The target was a thioesterase domain-containing protein from Sphingosinicellaceae: MSTERTKRRTLVETEGPFEGWTRWHAENYNRFSDLIGPSWFKWDGGGIGEGKVVCRIPTEQRHANWQDYLHGGFLMAFIDQVLFAVAMPSLREHSAVTLTCNTEFVGGGKVGTPLDGSGEIVKETGKTIFIRGELYQPDNLICAFSGVLRKFPRK

The starting binder was a nanobody (VHH): QVQLQESGGGLVMTGGSLRLSCAVSGRTSSIYTYAWFRQAPGKEREFVSGMDLIGGYTYSADSVKDRFTISRDKTKNTVYLQMNSLKPEDTAVYYCAASKKLAGLFPSRPSEYDYWGQGTQVTVSS

Backbone model:
């Protein structure tokens, strides 16, 4: 009964400026990620888990803090997406939740410039994925972060 | 295999303009970024302007910001550098570069680029 209502969480772009990239949330699901706007990711080795992943989110005035830099809350929200993109090869048969996300805000992000994020798995156990990474804009390190995801079987 | 060939260099007076072209051939479907670098005699190669093909985002070194503009003609597979308000300190060999890597933290570093042209000389006279 519910199988026809299964919605895709990602979609590989077949045209436009992001051709060949994967859009993280292809449809509006009325969820928190829709509030920060669409984002994309791509593995530069060709397939998921091959090489490094780069995540990108366009930035707009609504992402700004009072000083017109990118808001810390927006940065942390995007970090959570980057954590899951990095972990994607390990989540084929698992769901996950974020246990920790430790972030150093080391630079100001500019509104109107795309925000990128990347990272790597430092260690993985049967239940736990340890990740580190960065958010950045061209020649501008904005965040350094580490995160821990807890895996559990997909229903 | 990607080949890059620059053209359009030459002698120009201070305050003048030039447009450099970079003809791109070969397997270009794997290219994510293009950039222009320059190298004056006795100096290191320095970043001038770059283009991320994802979203069409462009960025330039502060020294040429507002004077130089990178652009691309997809149908001709050609990258351009429009140089306006030229100064004697812009005198250099200009190189076109391309990368198969997605944009990284330091796109102004030459080590981020996989393919290079042979360069075209720009000389700005007083």
């Amino acid at each position: 009964m519910s199988t026809e209502r299964t919605k895709r969480r990602t979609l590989v772009e077949t045209e436009g400026p992001f051709e060949g990239w994967t859009r993280w949330h292809a449809e509006n699901y009325n969820r928190f990620s829709d509030l920060i706007g669409p984002s994309w990711f791509k593995w530069d080795g060709g397939g998921i888990g091959e090489g490094k992943v780069v995540c990108r989110i366009p930035t707009e005035q609504r992402h700004a803090n009072w000083q017109d830099y990118l808001h810390g809350g927006f940065l942390m929200a995007f970090i959570d997406q980057v954590l899951f993109a990095v972990a994607m090869p390990s989540l084929r048969e698992h769901s996950a939740v974020t246990l920790t996300c430790n972030t150093e805000f080391v630079g100001g992000g500019k509104v109107g410039t795309p925000l990128d994020g990347s990272g790597e798995i430092v260690k993985e156990t049967g239940k736990t994925i340890f990740i580190r990474g960065e958010l950045y804009q061209p020649d501008n390190l904005i965040c350094a972060f580490s995160g821990v995801l807890r895996k559990f079987p997909r229903k | 295999q990607v080949q890059l060939q620059e053209s359009g260099g030459g002698l120009v007076m201070t305050g003048g303009s030039l447009r450099l072209s970079c003809a791109v051939s070969g397997r270009t479907s794997s290219i994510y970024t293009y950039a222009w670098f320059r190298q004056a005699p006795g100096k290191e190669r320095e970043f001038v302007s770059g283009m991320d093909l994802i979203g069409g985002y462009t960025y330039s070194a502060d020294s040429v910001k507002d004077r130089f503009t990178i652009s691309r003609d997809k149908t001709k597979n050609t990258v351009y550098l429009q140089m306006n308000s030229l100064k004697p300190e812009d005198t250099a060999v200009y190189y076109c570069a391309a990368s198969k890597k997605l944009a990284g933290l330091f796109p102004s570093r030459p080590s981020e680029y996989d393919y290079w042209g042979q360069g075209t000389q720009v000389t700005v006279s007083s």

The site spanned strands and loops of the target. On one side, binder I54 in CDR2 lay against target F18 and W21, while binder D52 formed a salt bridge with target R56. Binder L102 in CDR3 rested on target W21, K42, D44 and V54, and the residues after it followed the target segment from Y136 to L141. Both chains are numbered sequentially, without an antibody numbering scheme. All structures and outcomes described here were predicted by a model, and none was measured.

Each step mutated the best design so far, called the parent, and was judged against it. The first was A103G in CDR3, where the alanine backbone formed a hydrogen bond with target Y136. With this mutation, the modelled complex appeared more stable than the parent's. The glycine kept the same bond, so the contacts did not explain the gain, although losing the methyl group may have let the loop settle more easily. A103G was carried forward.

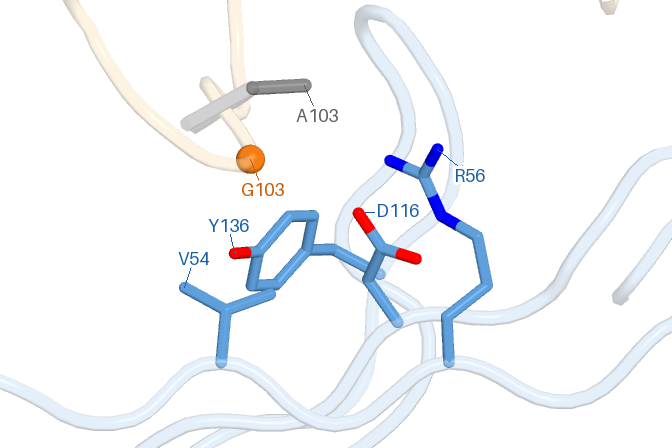
A103G is shown near target V54, R56, D116 and Y136, with old side chains in gray, new ones in orange and target residues in blue. Each close-up shows one of several predicted models, with close polar atoms joined by dashes; the text follows the consensus of the predictions, so the two can differ.

The second step was L105R. This CDR3 leucine lay against target Y136 and N140 and made a backbone-to-backbone hydrogen bond with target D139. The prediction was a large reduction in binding. No reliable binding pose emerged, so there were no new contacts to interpret. In this parent, a long, charged side chain apparently could not stand in for the leucine, and the mutation was dropped.

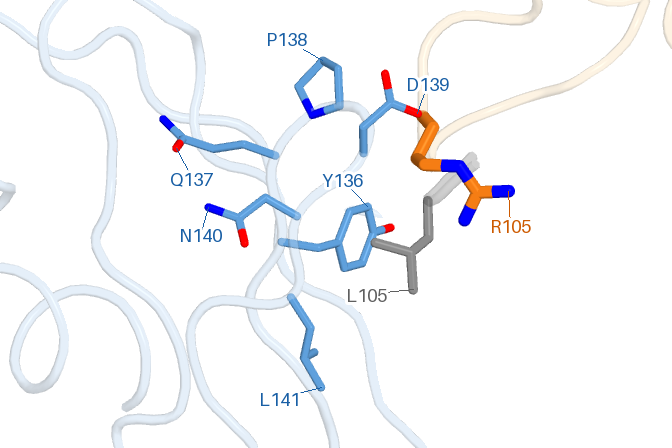
L105R is shown beside the target segment from Y136 to L141.

Next came F106R, at a CDR3 phenylalanine that only grazed target D139. The variant was predicted to be far less able to bind the target. The model could not place it with confidence, and the phenylalanine's marginal contact offered little explanation. The parent was retained.

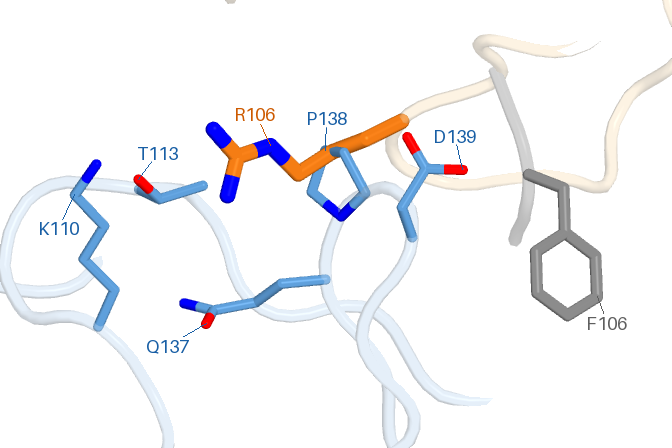
F106R is laid onto the parent's pose, near target Q137, P138 and D139.

The fourth step combined D52N/L105N/P107N. Binder D52 paired with target R56 but also sat near the like charge of target D116. Binder L105 contacted target Y136, N140 and D139, and binder P107 in CDR3 rested on target P138 and D139. The predicted complex appeared far less stable than the parent's, and no dependable pose was found. Losing a charge and two nonpolar side chains together probably removed too much support, but no single mutation could be blamed. All three were discarded.

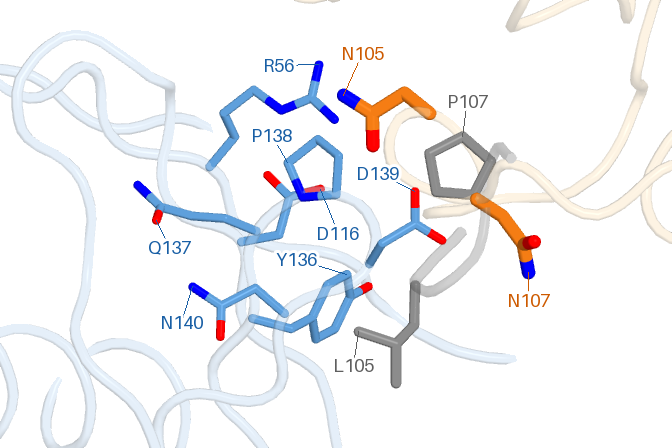
L105N and P107N are laid onto the parent's pose, with target R56, D116 and Y136 to N140 drawn.

L105W then put a large aromatic ring in place of the leucine that touched target Y136 and N140 and bonded to the backbone of D139. It was predicted to reduce binding. The tryptophan lay on target P138 instead and kept none of those contacts.

The disturbance spread. Binder I54 lost target F18 and its backbone bond to R56, and now touched K42. Binder Y32 exchanged its packing on target K42 for a hydrogen bond to the backbone of D44, and binder F106 settled against target D139. The ring's bulk seemed to have shifted the nanobody into a poorer fit, so the parent stayed.

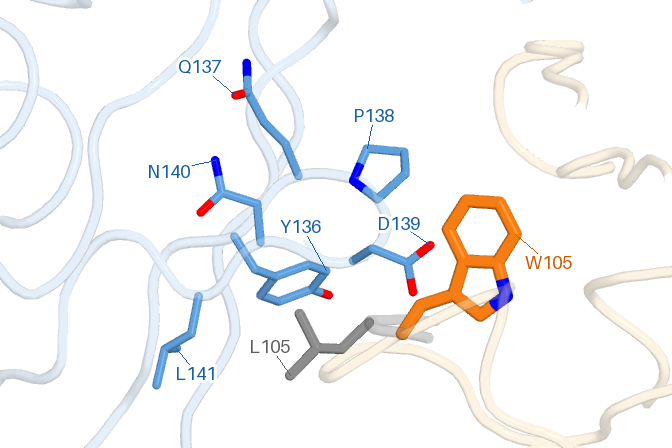
L105W is shown with target Y136, P138, D139 and N140.

The sixth step was L105R/F106R/E112A, all in CDR3. Binder L105 had the contacts with target Y136, N140 and D139 just described, F106 brushed target D139, and E112 made no lasting contact with the target. This variant was expected to be better able to bind than the parent.

Binder R105 packed against target E134 and Y136, formed a salt bridge with E134 and preserved the backbone bond to D139, despite lying near the like charge of target K52. Binder R106 still only brushed D139, and A112 made no steady contact. The salt bridge was a plausible source of the gain, yet each arginine had been strongly unfavorable alone. Their effects evidently depended on context, perhaps through the shape or charge of the loop. Since neither E112A nor the arginine pair was tested separately, the credit belonged to the combination, which became the parent.

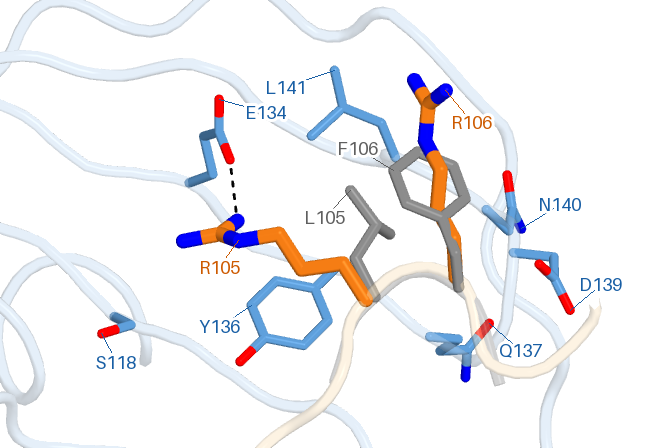
L105R and F106R are shown near target E134, Y136, D139 and N140.

Y32G removed the CDR1 tyrosine side chain that lay against target K42. Carrying it, the modelled complex appeared much less stable than the parent's. The glycine had no steady contact with the target. An aromatic ring can cover the hydrocarbon stem of a lysine and interact with its charge, and the loss of that surface was the likely cost. The tyrosine was kept.

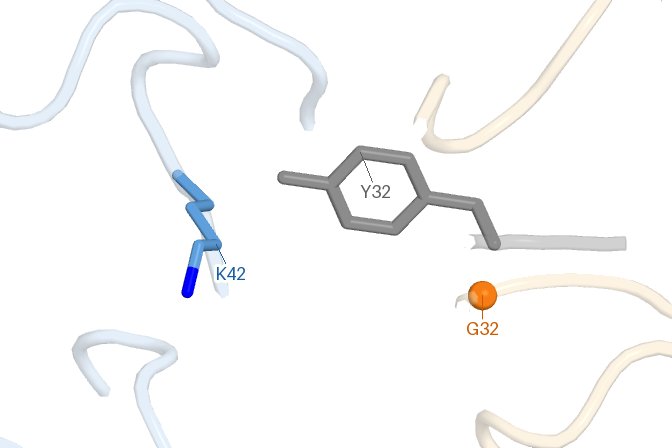
Y32G is shown beside target K42.

Y32R replaced the same tyrosine, and its contact with target K42, with a long basic residue. The prediction was weaker binding, though the loss was smaller than with glycine. The arginine brought its positive charge close to that of K42, probably trading favorable packing for repulsion. It was not adopted.

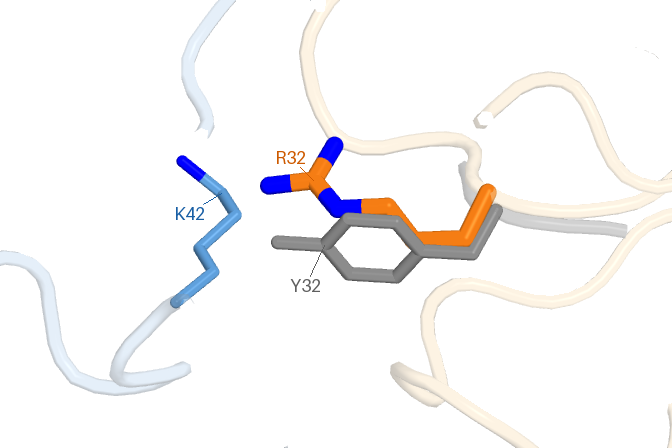
Y32R is shown with target K42.

The ninth step, G104L, added a side chain at a CDR3 glycine that made only glancing contact with target Y136. The variant was predicted to be better able to bind. The leucine touched Y136 no more than the glycine had, and binder R105 lost its packing on target E134 while keeping the salt bridge. These contacts did not account for the improvement, which may have come from restricting the loop's flexibility. G104L joined the parent.

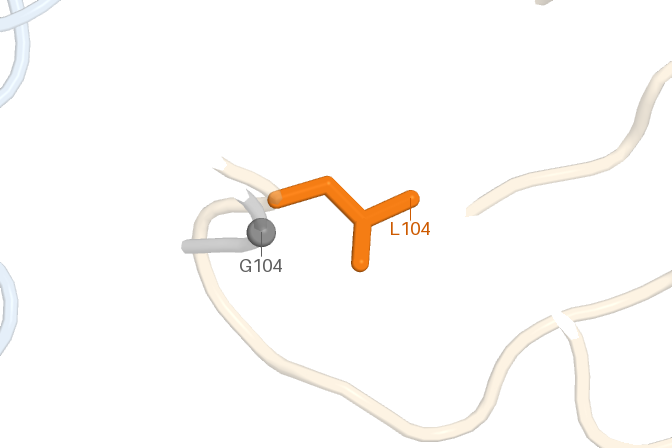
G104L is shown with no target residue close enough to be drawn.

P107R replaced the proline that rested on target P138 and D139. The computed complex appeared far less stable than the parent's. The arginine made a backbone-to-backbone hydrogen bond with P138, and the loop rearranged. Binder L104 now touched target R56 and P114 and bonded through its backbone to D116, while the backbone bonds from binder G103 to target Y136 and from binder R105 to target D139 disappeared. The proline ring had probably both supplied packing and held the loop in register, so it was retained.

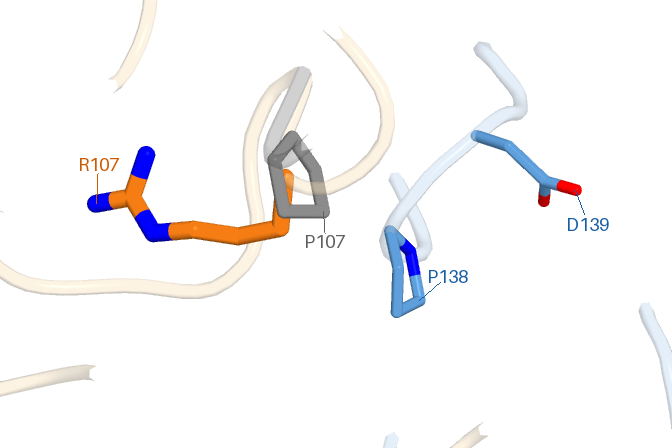
P107R is shown next to target P138 and D139.

P107S put a small polar residue in place of that proline on target P138 and D139. It was predicted to reduce binding sharply. The serine formed backbone and side-chain hydrogen bonds with D139, and binder R105 gained contact with target L141. The loop's other backbone bonds survived, which suggested that the proline's own packing or rigidity was worth more than the new polar contacts. The parent was unchanged.

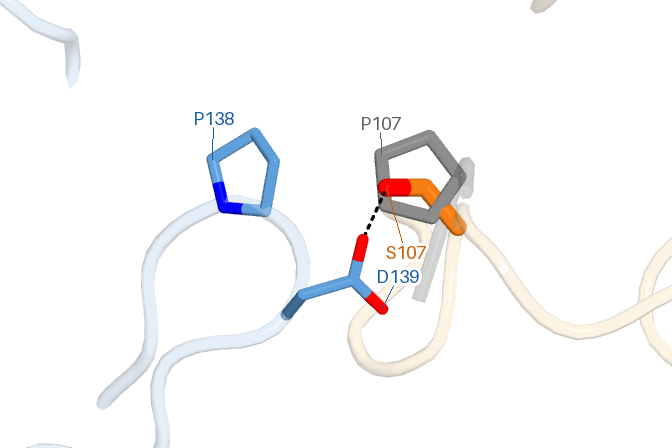
P107S is shown with target P138 and D139.

The twelfth step was L104K, at the leucine that just reached target Y136. The variant was expected to be less able to bind. The lysine's contact with Y136 was equally faint, and binder R105 picked up target L141, so the contacts gave no clear reason. Another positive charge beside binder R105 and R106 may have unsettled the loop. Leucine stayed.

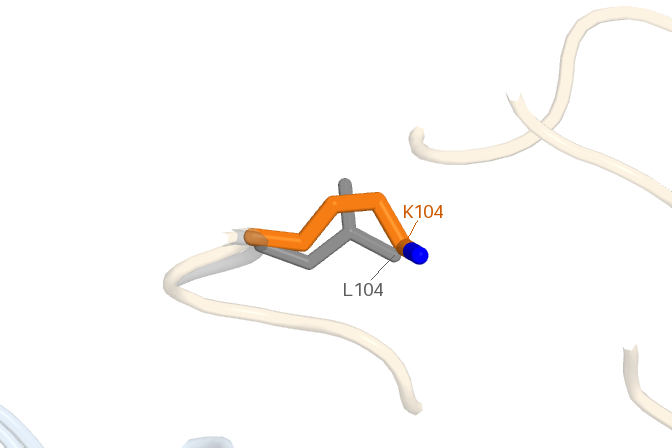
L104K is shown without target residues, none being near enough to draw.

Y32W enlarged the aromatic residue lying against target K42. The modelled complex appeared about as stable as the parent's. The tryptophan packed on K42 as the tyrosine had, and binder R105 came near the like charge of target K52. Taken with the glycine and arginine variants, this suggested that the position needed an aromatic face but gained nothing from a larger one. The parent kept its tyrosine.

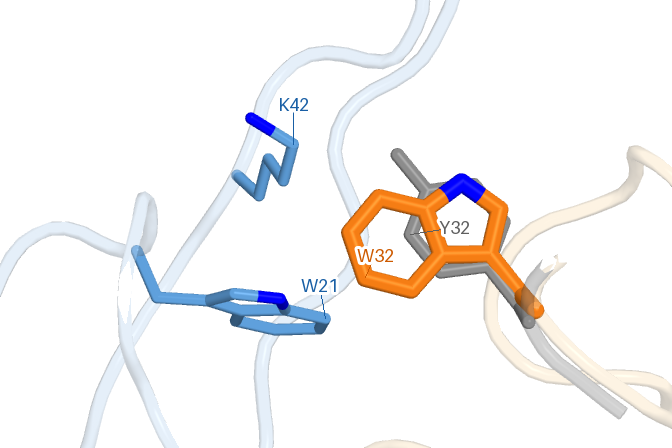
Y32W is shown near target W21 and K42.

P107N substituted an amide for the proline on target P138 and D139, this time as a lone mutation. The prediction was a large loss of binding. The asparagine backbone bonded to D139, but the loop shifted as it had with arginine. Binder L104 engaged target R56, P114 and D116, and binder G103 and R105 lost their backbone bonds to target Y136 and D139. Again, new hydrogen bonds seemed a poor substitute for the rigid ring, and the mutation was set aside.

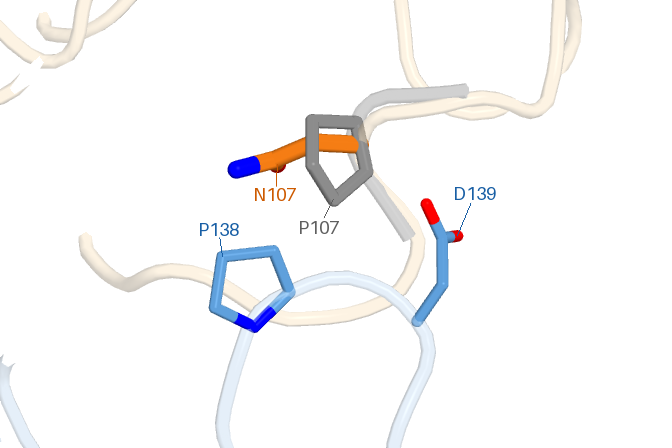
P107N is shown beside target P138 and D139.

R105I replaced the arginine that formed a salt bridge with target E134, lay on Y136 and bonded to the backbone of D139. The variant was predicted to be less able to bind. Isoleucine preserved the Y136 packing and the backbone bond but could not pair with E134, which supported a contribution from the salt bridge in this parent. The arginine was retained.

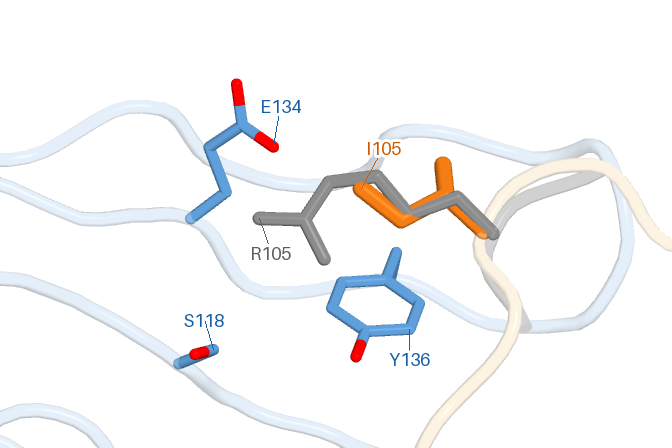
R105I is shown with target S118, E134 and Y136.

The best design overall carried A103G/G104L/L105R/F106R/E112A. It was predicted to bind far better than the starting nanobody, with a confidently modelled interface.

Its sequence was: QVQLQESGGGLVMTGGSLRLSCAVSGRTSSIYTYAWFRQAPGKEREFVSGMDLIGGYTYSADSVKDRFTISRDKTKNTVYLQMNSLKPEDTAVYYCAASKKLGLRRPSRPSAYDYWGQGTQVTVSS

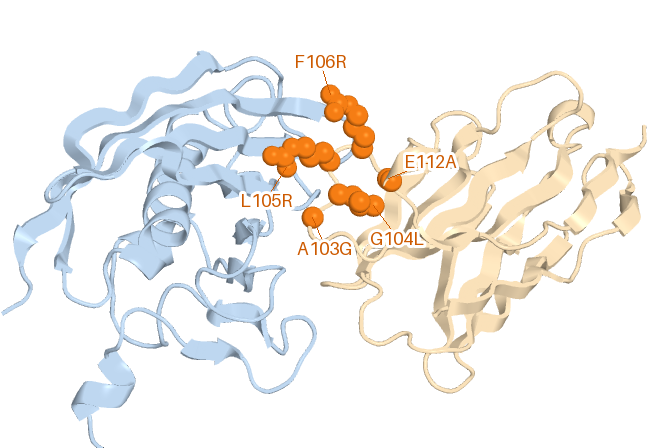
The final complex is shown with the target in pale blue, the binder in pale orange and the side chains that differ from the start as orange spheres.

For this target, the predictions favored a CDR3 held along the Y136 to D139 segment by backbone hydrogen bonds from binder positions 103 and 105, with glycine preferred to alanine at 103. They favored proline at 107 against target P138 and D139, tyrosine or tryptophan at 32 against target K42, and leucine over glycine or lysine at 104. Arginine at 105 could pair with target E134, but was favored only in designs that also carried R106 and A112.

The rest of the modelled interface was never tested by single mutations. It comprised binder D52 paired with target R56, the nonpolar I54 and L102 around target W21, Y57 and Y59 on target P114 and P138, and S108 bonded to target D139. The predictions argued against glycine or a positive charge at binder position 32, a bulky tryptophan at 105, a lone arginine at 105 or 106, and polar or charged replacements for P107, even those that made new hydrogen bonds.